# Designing a minibinder against a cupin barrel protein

The target was a Cupin 2 conserved barrel domain protein from the Terrabacteria group.

Target sequence: MAAQEILGHFELAGEIDRLTPGPGASGRRAETLVKTDRLRVVLVTMLSGAALDEHTAPGPITIHALRGRFLVTVGDAEHALPAGDLIAIDTRVPHAVRALDDGAFLLTIGWGPGVTEEPAAVQS

Starting binder sequence: MSEFEKELILLAGLTLILKEMVENAKTMKDIRKAEKLLNEIMMRLTMVLFNMGDEEKVKRMYKAVKKLFKKVYKEFKEKVKKVKEAEAQ

Predicted structure:
Amino acid sequence: MAAQEILGHFELAGEIDRLTPGPGASGRRAETLVKTDRLRVVLVTMLSGAALDEHTAPGPITIHALRGRFLVTVGDAEHALPAGDLIAIDTRVPHAVRALDDGAFLLTIGWGPGVTEEPAAVQS
Amino acid sequence: MSEFEKELILLAGLTLILKEMVENAKTMKDIRKAEKLLNEIMMRLTMVLFNMGDEEKVKRMYKAVKKLFKKVYKEFKEKVKKVKEAEAQ
Repeated sequence: MAAQEILGHFELAGEIDRLTPGPGASGRRAETLVKTDRLRVVLVTMLSGAALDEHTAPGPITIHALRGRFLVTVGDAEHALPAGDLIAIDTRVPHAVRALDDGAFLLTIGWGPGVTEEPAAVQS
Repeated sequence: MSEFEKELILLAGLTLILKEMVENAKTMKDIRKAEKLLNEIMMRLTMVLFNMGDEEKVKRMYKAVKKLFKKVYKEFKEKVKKVKEAEAQ
């Protein structure tokens, strides 16, 4: 009975090794690890120099660097994201990602209505 | 036909359905229904972006579907404002 509420259990080092792109045109791969009505967890692997062009997510996200270094661009601002670091980006804020090294990040998305709810509360 | 081409064709069709839902929306309940589909299309387009390779046909299809989606997304945002204003009256 114990595991019925668990949405998944992943050994991420092994998942990164399996998902890492081989020699190829794009140098990136992504796989959804968890998919529910309210949550997405996506593992993304990228070779050095690969990029994800500007895009948005339907909910607030975190980008958690697991290996390598990334540059996350939001508007005119660039944010260094080395392995171990996490950045959170509000609902539907456009962003882009470039890999500075071969690496991987974990993308977590709160899956819900974006524009009909206020962005996550700003804490002052 | 690759899996990405099939997905992009489906997403174009879903985007046109979304457009109709947005045009017909009159209440915030209608808006919430449309938003569920909008969010699903957005995430599936993102997964195509993340995983598609460099095949030019797929890239052109992606750009075309994304352009259509962005137009409908703008219409959705405008409709949300109109419905919110009407409910505030």

All structures were predicted, and each outcome came from comparing modelled interfaces rather than from measurement.

## Trial 1: M to V at position 47, N to L at position 51

On the binder's second helix, M47 lay against target A30 and V42, and N51 hydrogen-bonded to the backbone of A30. The prediction placed the variant below the starting design. It could not be positioned reliably, so the cause was uncertain, though leucine cannot make that side-chain bond.

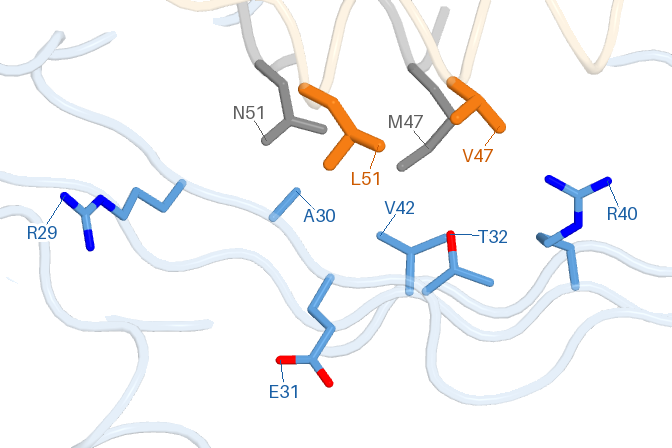
Positions 47 (M to V) and 51 (N to L), with old side chains gray, new ones orange, and target residues including A30 and V42 blue. Here and below, any dashes link polar atoms that lie close in one sampled model; the discussion ignores those that don't recur across predictions.

## Trial 2: D to F at position 54, Y to T at position 73

Binder loop residue D54 grazed target A25 and S26, while Y73, on the third helix, leaned on target R92. The changes made for an essentially unchanged binder in the model. F54 settled against S26 and T73 lost steady contact, so either both effects were small or they cancelled.

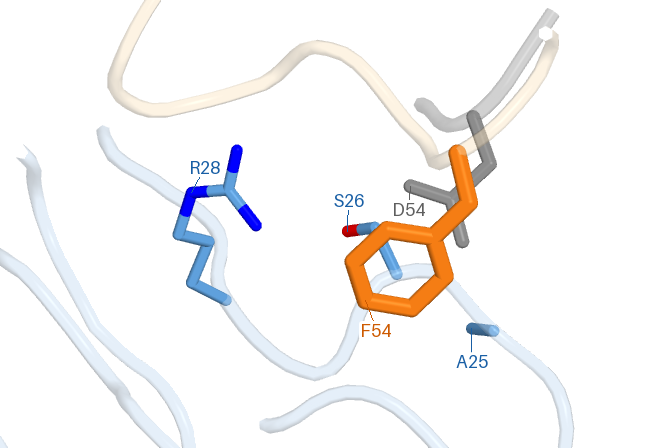
D to F at position 54, near target A25 and S26.

## Trial 3: E to Q at position 35, N to L at position 51

Binder E35 formed a salt bridge with target R92 and hydrogen-bonded to T116, while N51 held the target's A30 backbone. The variant was predicted to bind far less favorably than the starting design, and had no dependable pose. Losing the charge opposite R92 was a plausible cause, but L51 had now featured in both setbacks.

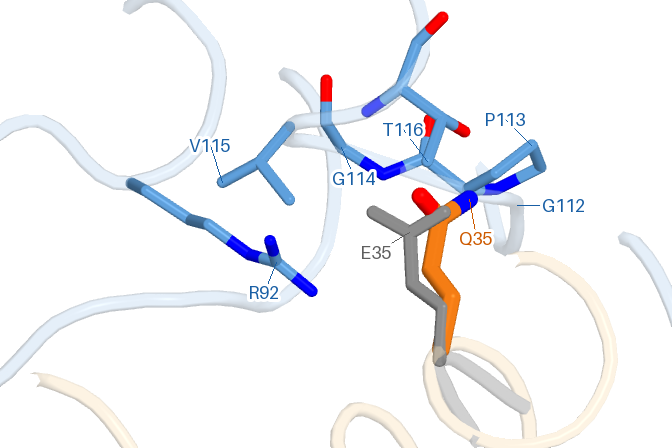
E to Q at position 35, overlaid on the earlier pose near target R92 and T116.

## Trial 4: N to W at position 39, F to I at position 50

Binder N39 hydrogen-bonded to target R92 and touched P58 and W111. F50 nestled among target A30, V44, L52, H55 and L107. Incorporating the changes reduced predicted affinity and left the docking uncertain. Tryptophan may have been too bulky for the place of a small polar residue.

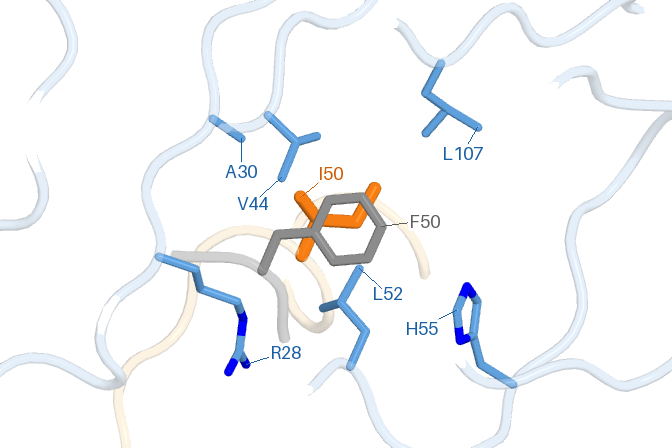
F to I at position 50, among target A30, V44, L52 and L107.

## Trial 5: M to H at position 42, F to I at position 50

Binder M42 rested on target A57 and P58, and F50 occupied its largely hydrophobic patch. This variant was computed to be about level with the starting design. H42 hydrogen-bonded to target T56. I50 kept only L52 from the patch, but its backbone bonded to target R28. New polar contacts may have offset the lost packing.

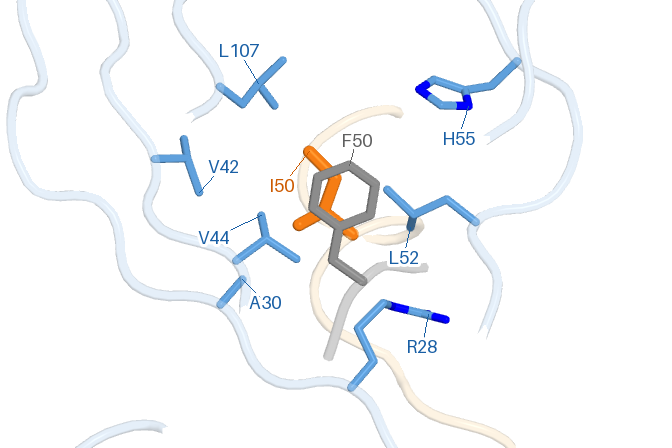
F to I at position 50, near target R28 and L52.

## Trial 6: M to I at position 28, M to N at position 43

Binder M28 touched target T116, and M43 lay across target P58, I109 and W111. The pair made for a worse predicted binder, with no trustworthy placement. A short, polar asparagine probably suited that greasy surface poorly, though I28 may have contributed.

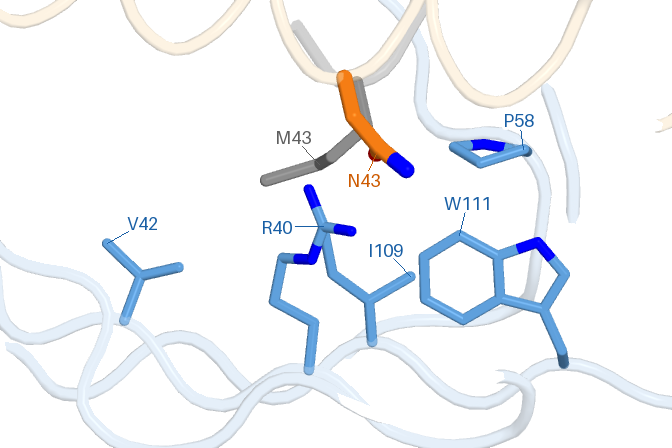
M to N at position 43, facing target P58, I109 and W111.

## Trial 7: F to L at position 50, G to Q at position 53

Binder F50 sat in the patch around target L52, while G53, in the following loop, only brushed target S26. The modelled variant bound more favorably than the starting design and became the best design so far.

The pose shifted. L50 touched only L52, Q53 hydrogen-bonded to S26, and binder T46 reached the backbone of target T56. Binder E40 lost its salt bridge to target R40, and N51 its bond to A30. The new bonds and seating presumably outweighed these losses.

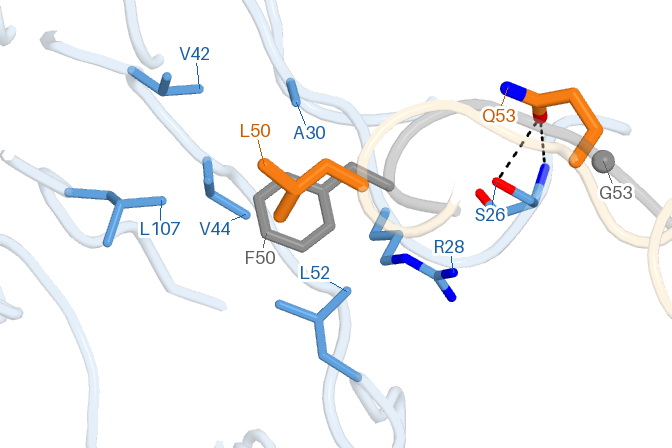
Positions 50 (F to L) and 53 (G to Q), near target L52 and S26.

## Trial 8: M to R at position 28, N to K at position 51

In the shifted pose, binder M28 had no steady partner and N51 scarcely reached target A30. The changes raised predicted affinity, and both were kept. Binder R28 also made no lasting contact, whereas K51 hydrogen-bonded to target T32. Lysine's longer reach was the likelier explanation, although it was not tested alone.

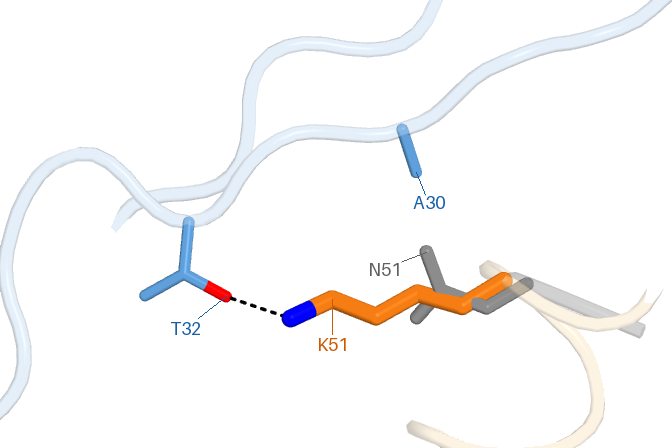
N to K at position 51, near target A30 and T32.

## Trial 9: R to Y at position 32, T to L at position 46

Binder R32 had no stable contact, and T46 hydrogen-bonded to the target's T56 backbone. The prediction put this variant above the best design so far, and both changes were carried forward. Y32 lay against target E117 and E118, while L46 traded the hydrogen bond for packing on target H55 and A57. Either or both probably helped by burying more surface.

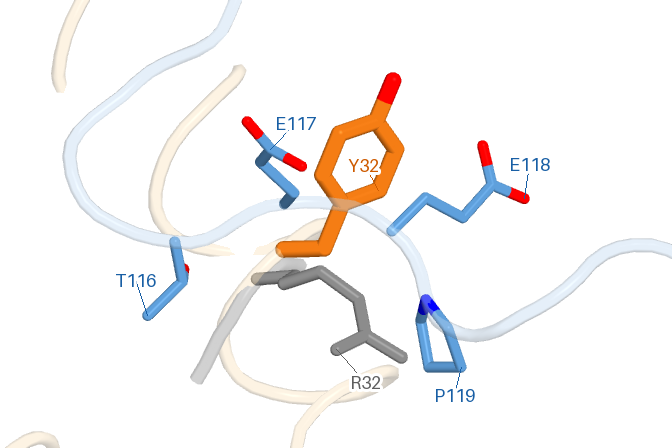
R to Y at position 32, beside target E117 and E118.

## Trial 10: M to F at position 43, L to H at position 46

Binder M43 spanned target R40, P58, I109 and W111, and L46 covered target H55 and A57. These changes made for a much worse binder in the model. F43 lost P58, H46 bonded to H55 but left A57, and binder K51 released target T32. The rigid rings perhaps fitted less closely than the aliphatic chains.

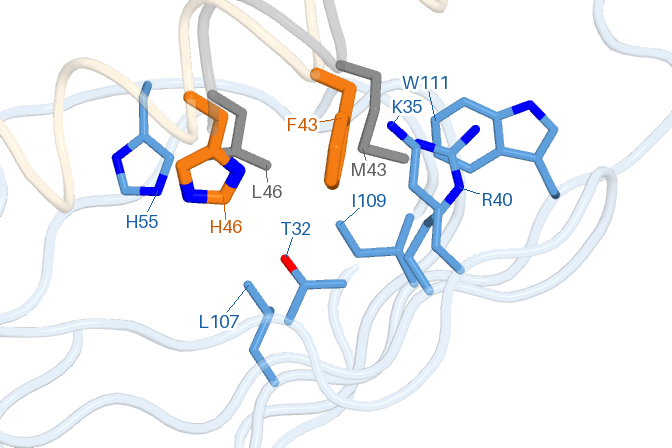
Positions 43 (M to F) and 46 (L to H), near target I109, W111 and H55.

## Trial 11: E to D at position 35, L to F at position 38

Binder E35 paired with target R92 and hydrogen-bonded to V115 and T116, while L38 skimmed R92. The variant was predicted to bind about as favorably as the best design so far, and was not adopted. D35 kept only the salt bridge, and F38 remained peripheral. This suggested that the charge mattered more than the hydrogen bonds.

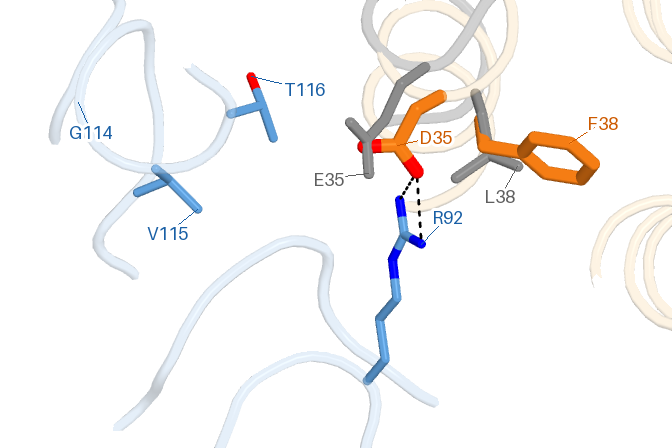
Positions 35 (E to D) and 38 (L to F), near target R92 and T116.

## Trial 12: M to Q at position 43, M to L at position 47

Binder M43 covered the surface around target I109, and M47 rested on target V42. The changes lowered computed affinity. Q43 hydrogen-bonded to target R40 and kept P58 but lost I109 and W111, while L47 hardly reached V42. The polar bond apparently did not repay the lost hydrophobic contact.

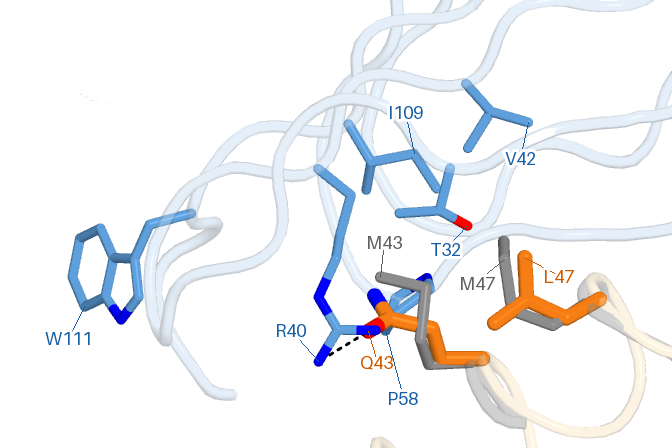
Positions 43 (M to Q) and 47 (M to L), near target R40, V42 and I109.

## Trial 13: L to Q at position 38, M to Y at position 42

Binder L38 lay at the fringe of target R92, and M42 contacted target T56, A57, P58 and R92. The model placed the variant far below the best design so far. Q38 stayed marginal, and Y42 kept methionine's partners while bonding to T56. However, binder E35 lost its salt bridge to R92, which may have outweighed the new hydrogen bonds.

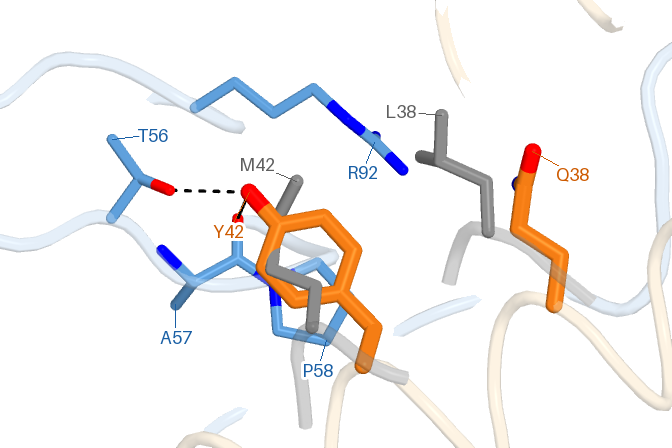
Positions 38 (L to Q) and 42 (M to Y), near target T56 and R92.

## Trial 14: I to M at position 31, Y to L at position 32

Binder I31 touched target T116, and Y32 lay along target E117 and E118. The result was a comparable predicted binder, which was not kept. M31 retained T116, L32 packed against T116 and E117, and binder R28 and K84 gained bonds to the target backbone. An aromatic ring therefore seemed optional here.

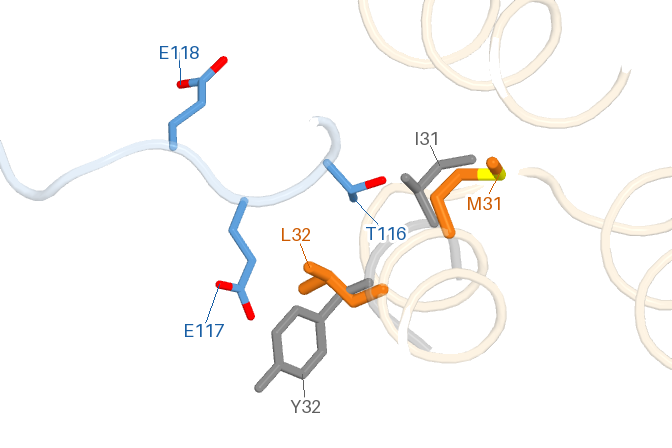
Positions 31 (I to M) and 32 (Y to L), along target T116, E117 and E118.

## Trial 15: M to Q at position 47, K to S at position 51

Binder M47 contacted target V42, while K51 touched target A30 and bonded to T32. The modelled variant bound less favorably than the best design so far. Q47 took over the bond to T32 but left V42, and S51 had no steady partner. Lost packing at either position could have been responsible.

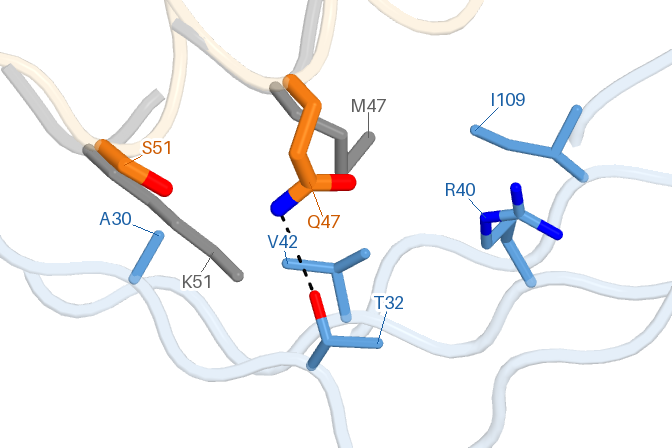
Positions 47 (M to Q) and 51 (K to S), near target A30, T32 and V42.

## Trial 16: L to I at position 50, Y to E at position 73

Binder L50 touched target L52, and Y73 leaned on target R92. The changes decreased predicted affinity. I50 kept L52 and added a backbone bond to target R28, while E73 barely reached R92 despite its opposite charge. The contacts did not explain the drop well, since losing Y73 had been tolerated in trial 2.

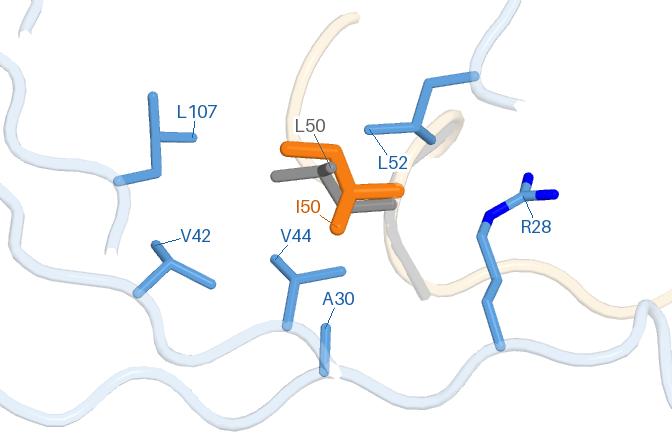
L to I at position 50, near target R28 and L52.

## Trial 17: Y to R at position 32, M to Y at position 43

Binder Y32 rested on target E117 and E118, and M43 reached from target R40 to P58. The variant fell far below the best design so far in the prediction. R32 formed no salt bridge with those glutamates and merely grazed target T116. Y43 lost P58, as phenylalanine had. Both losses of packing probably mattered.

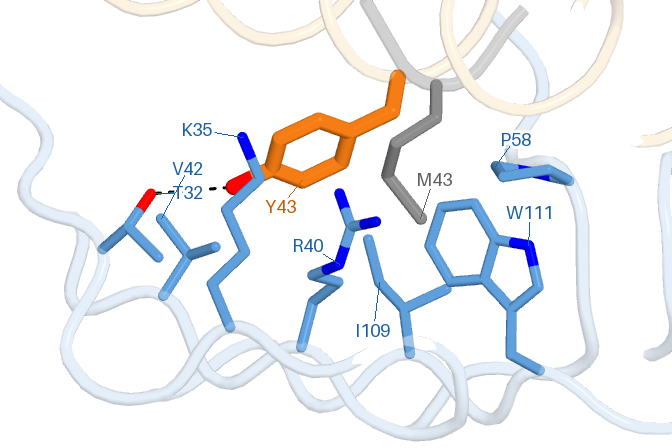
M to Y at position 43, near target R40, P58, I109 and W111.

## What the target wants from a binder

The best design overall came from trial 9 and carried the changes from trials 7, 8 and 9. It had a confidently modelled interface and was predicted to bind far better than the start.

Final binder sequence: MSEFEKELILLAGLTLILKEMVENAKTRKDIYKAEKLLNEIMMRLLMVLLKMQDEEKVKRMYKAVKKLFKKVYKEFKEKVKKVKEAEAQ

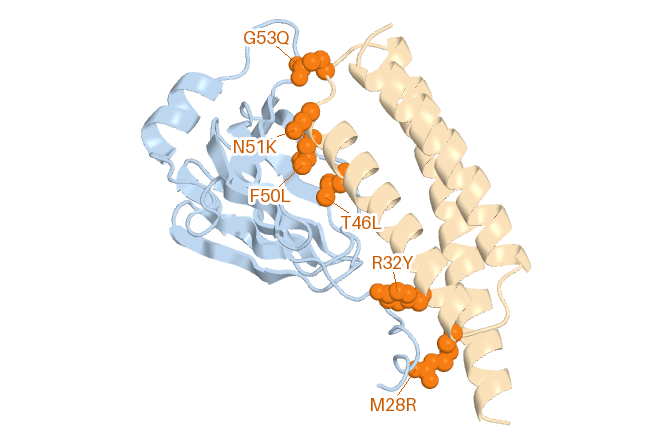
The final complex, with the target pale blue, the binder pale orange and changed side chains as orange spheres.

The binder's second helix carried most of the interface. Because changes came in pairs, individual preferences remained inferences.

The predictions favored an acid at binder position 35, glutamate or aspartate, opposite target R92, with N39 bonding to the same arginine. They favored flexible hydrophobic chains in the middle: M42 by target A57 and P58, M43 across P58, I109 and W111, L46 on H55 and A57, and M47 on V42. At one end, binder position 32 accepted tyrosine or leucine against target E117. At the other, L50 met target L52 and the long, polar K51 reached T32. Binder Q53 arrived with a gain, but its bonds to target S26 did not persist in the final model.

The predictions argued against polar or aromatic replacements for binder M43, shorter side chains at 47 and 51, and changes that cost the salt bridge to target R92. A new hydrogen bond was no guarantee of improvement, particularly when it displaced hydrophobic packing.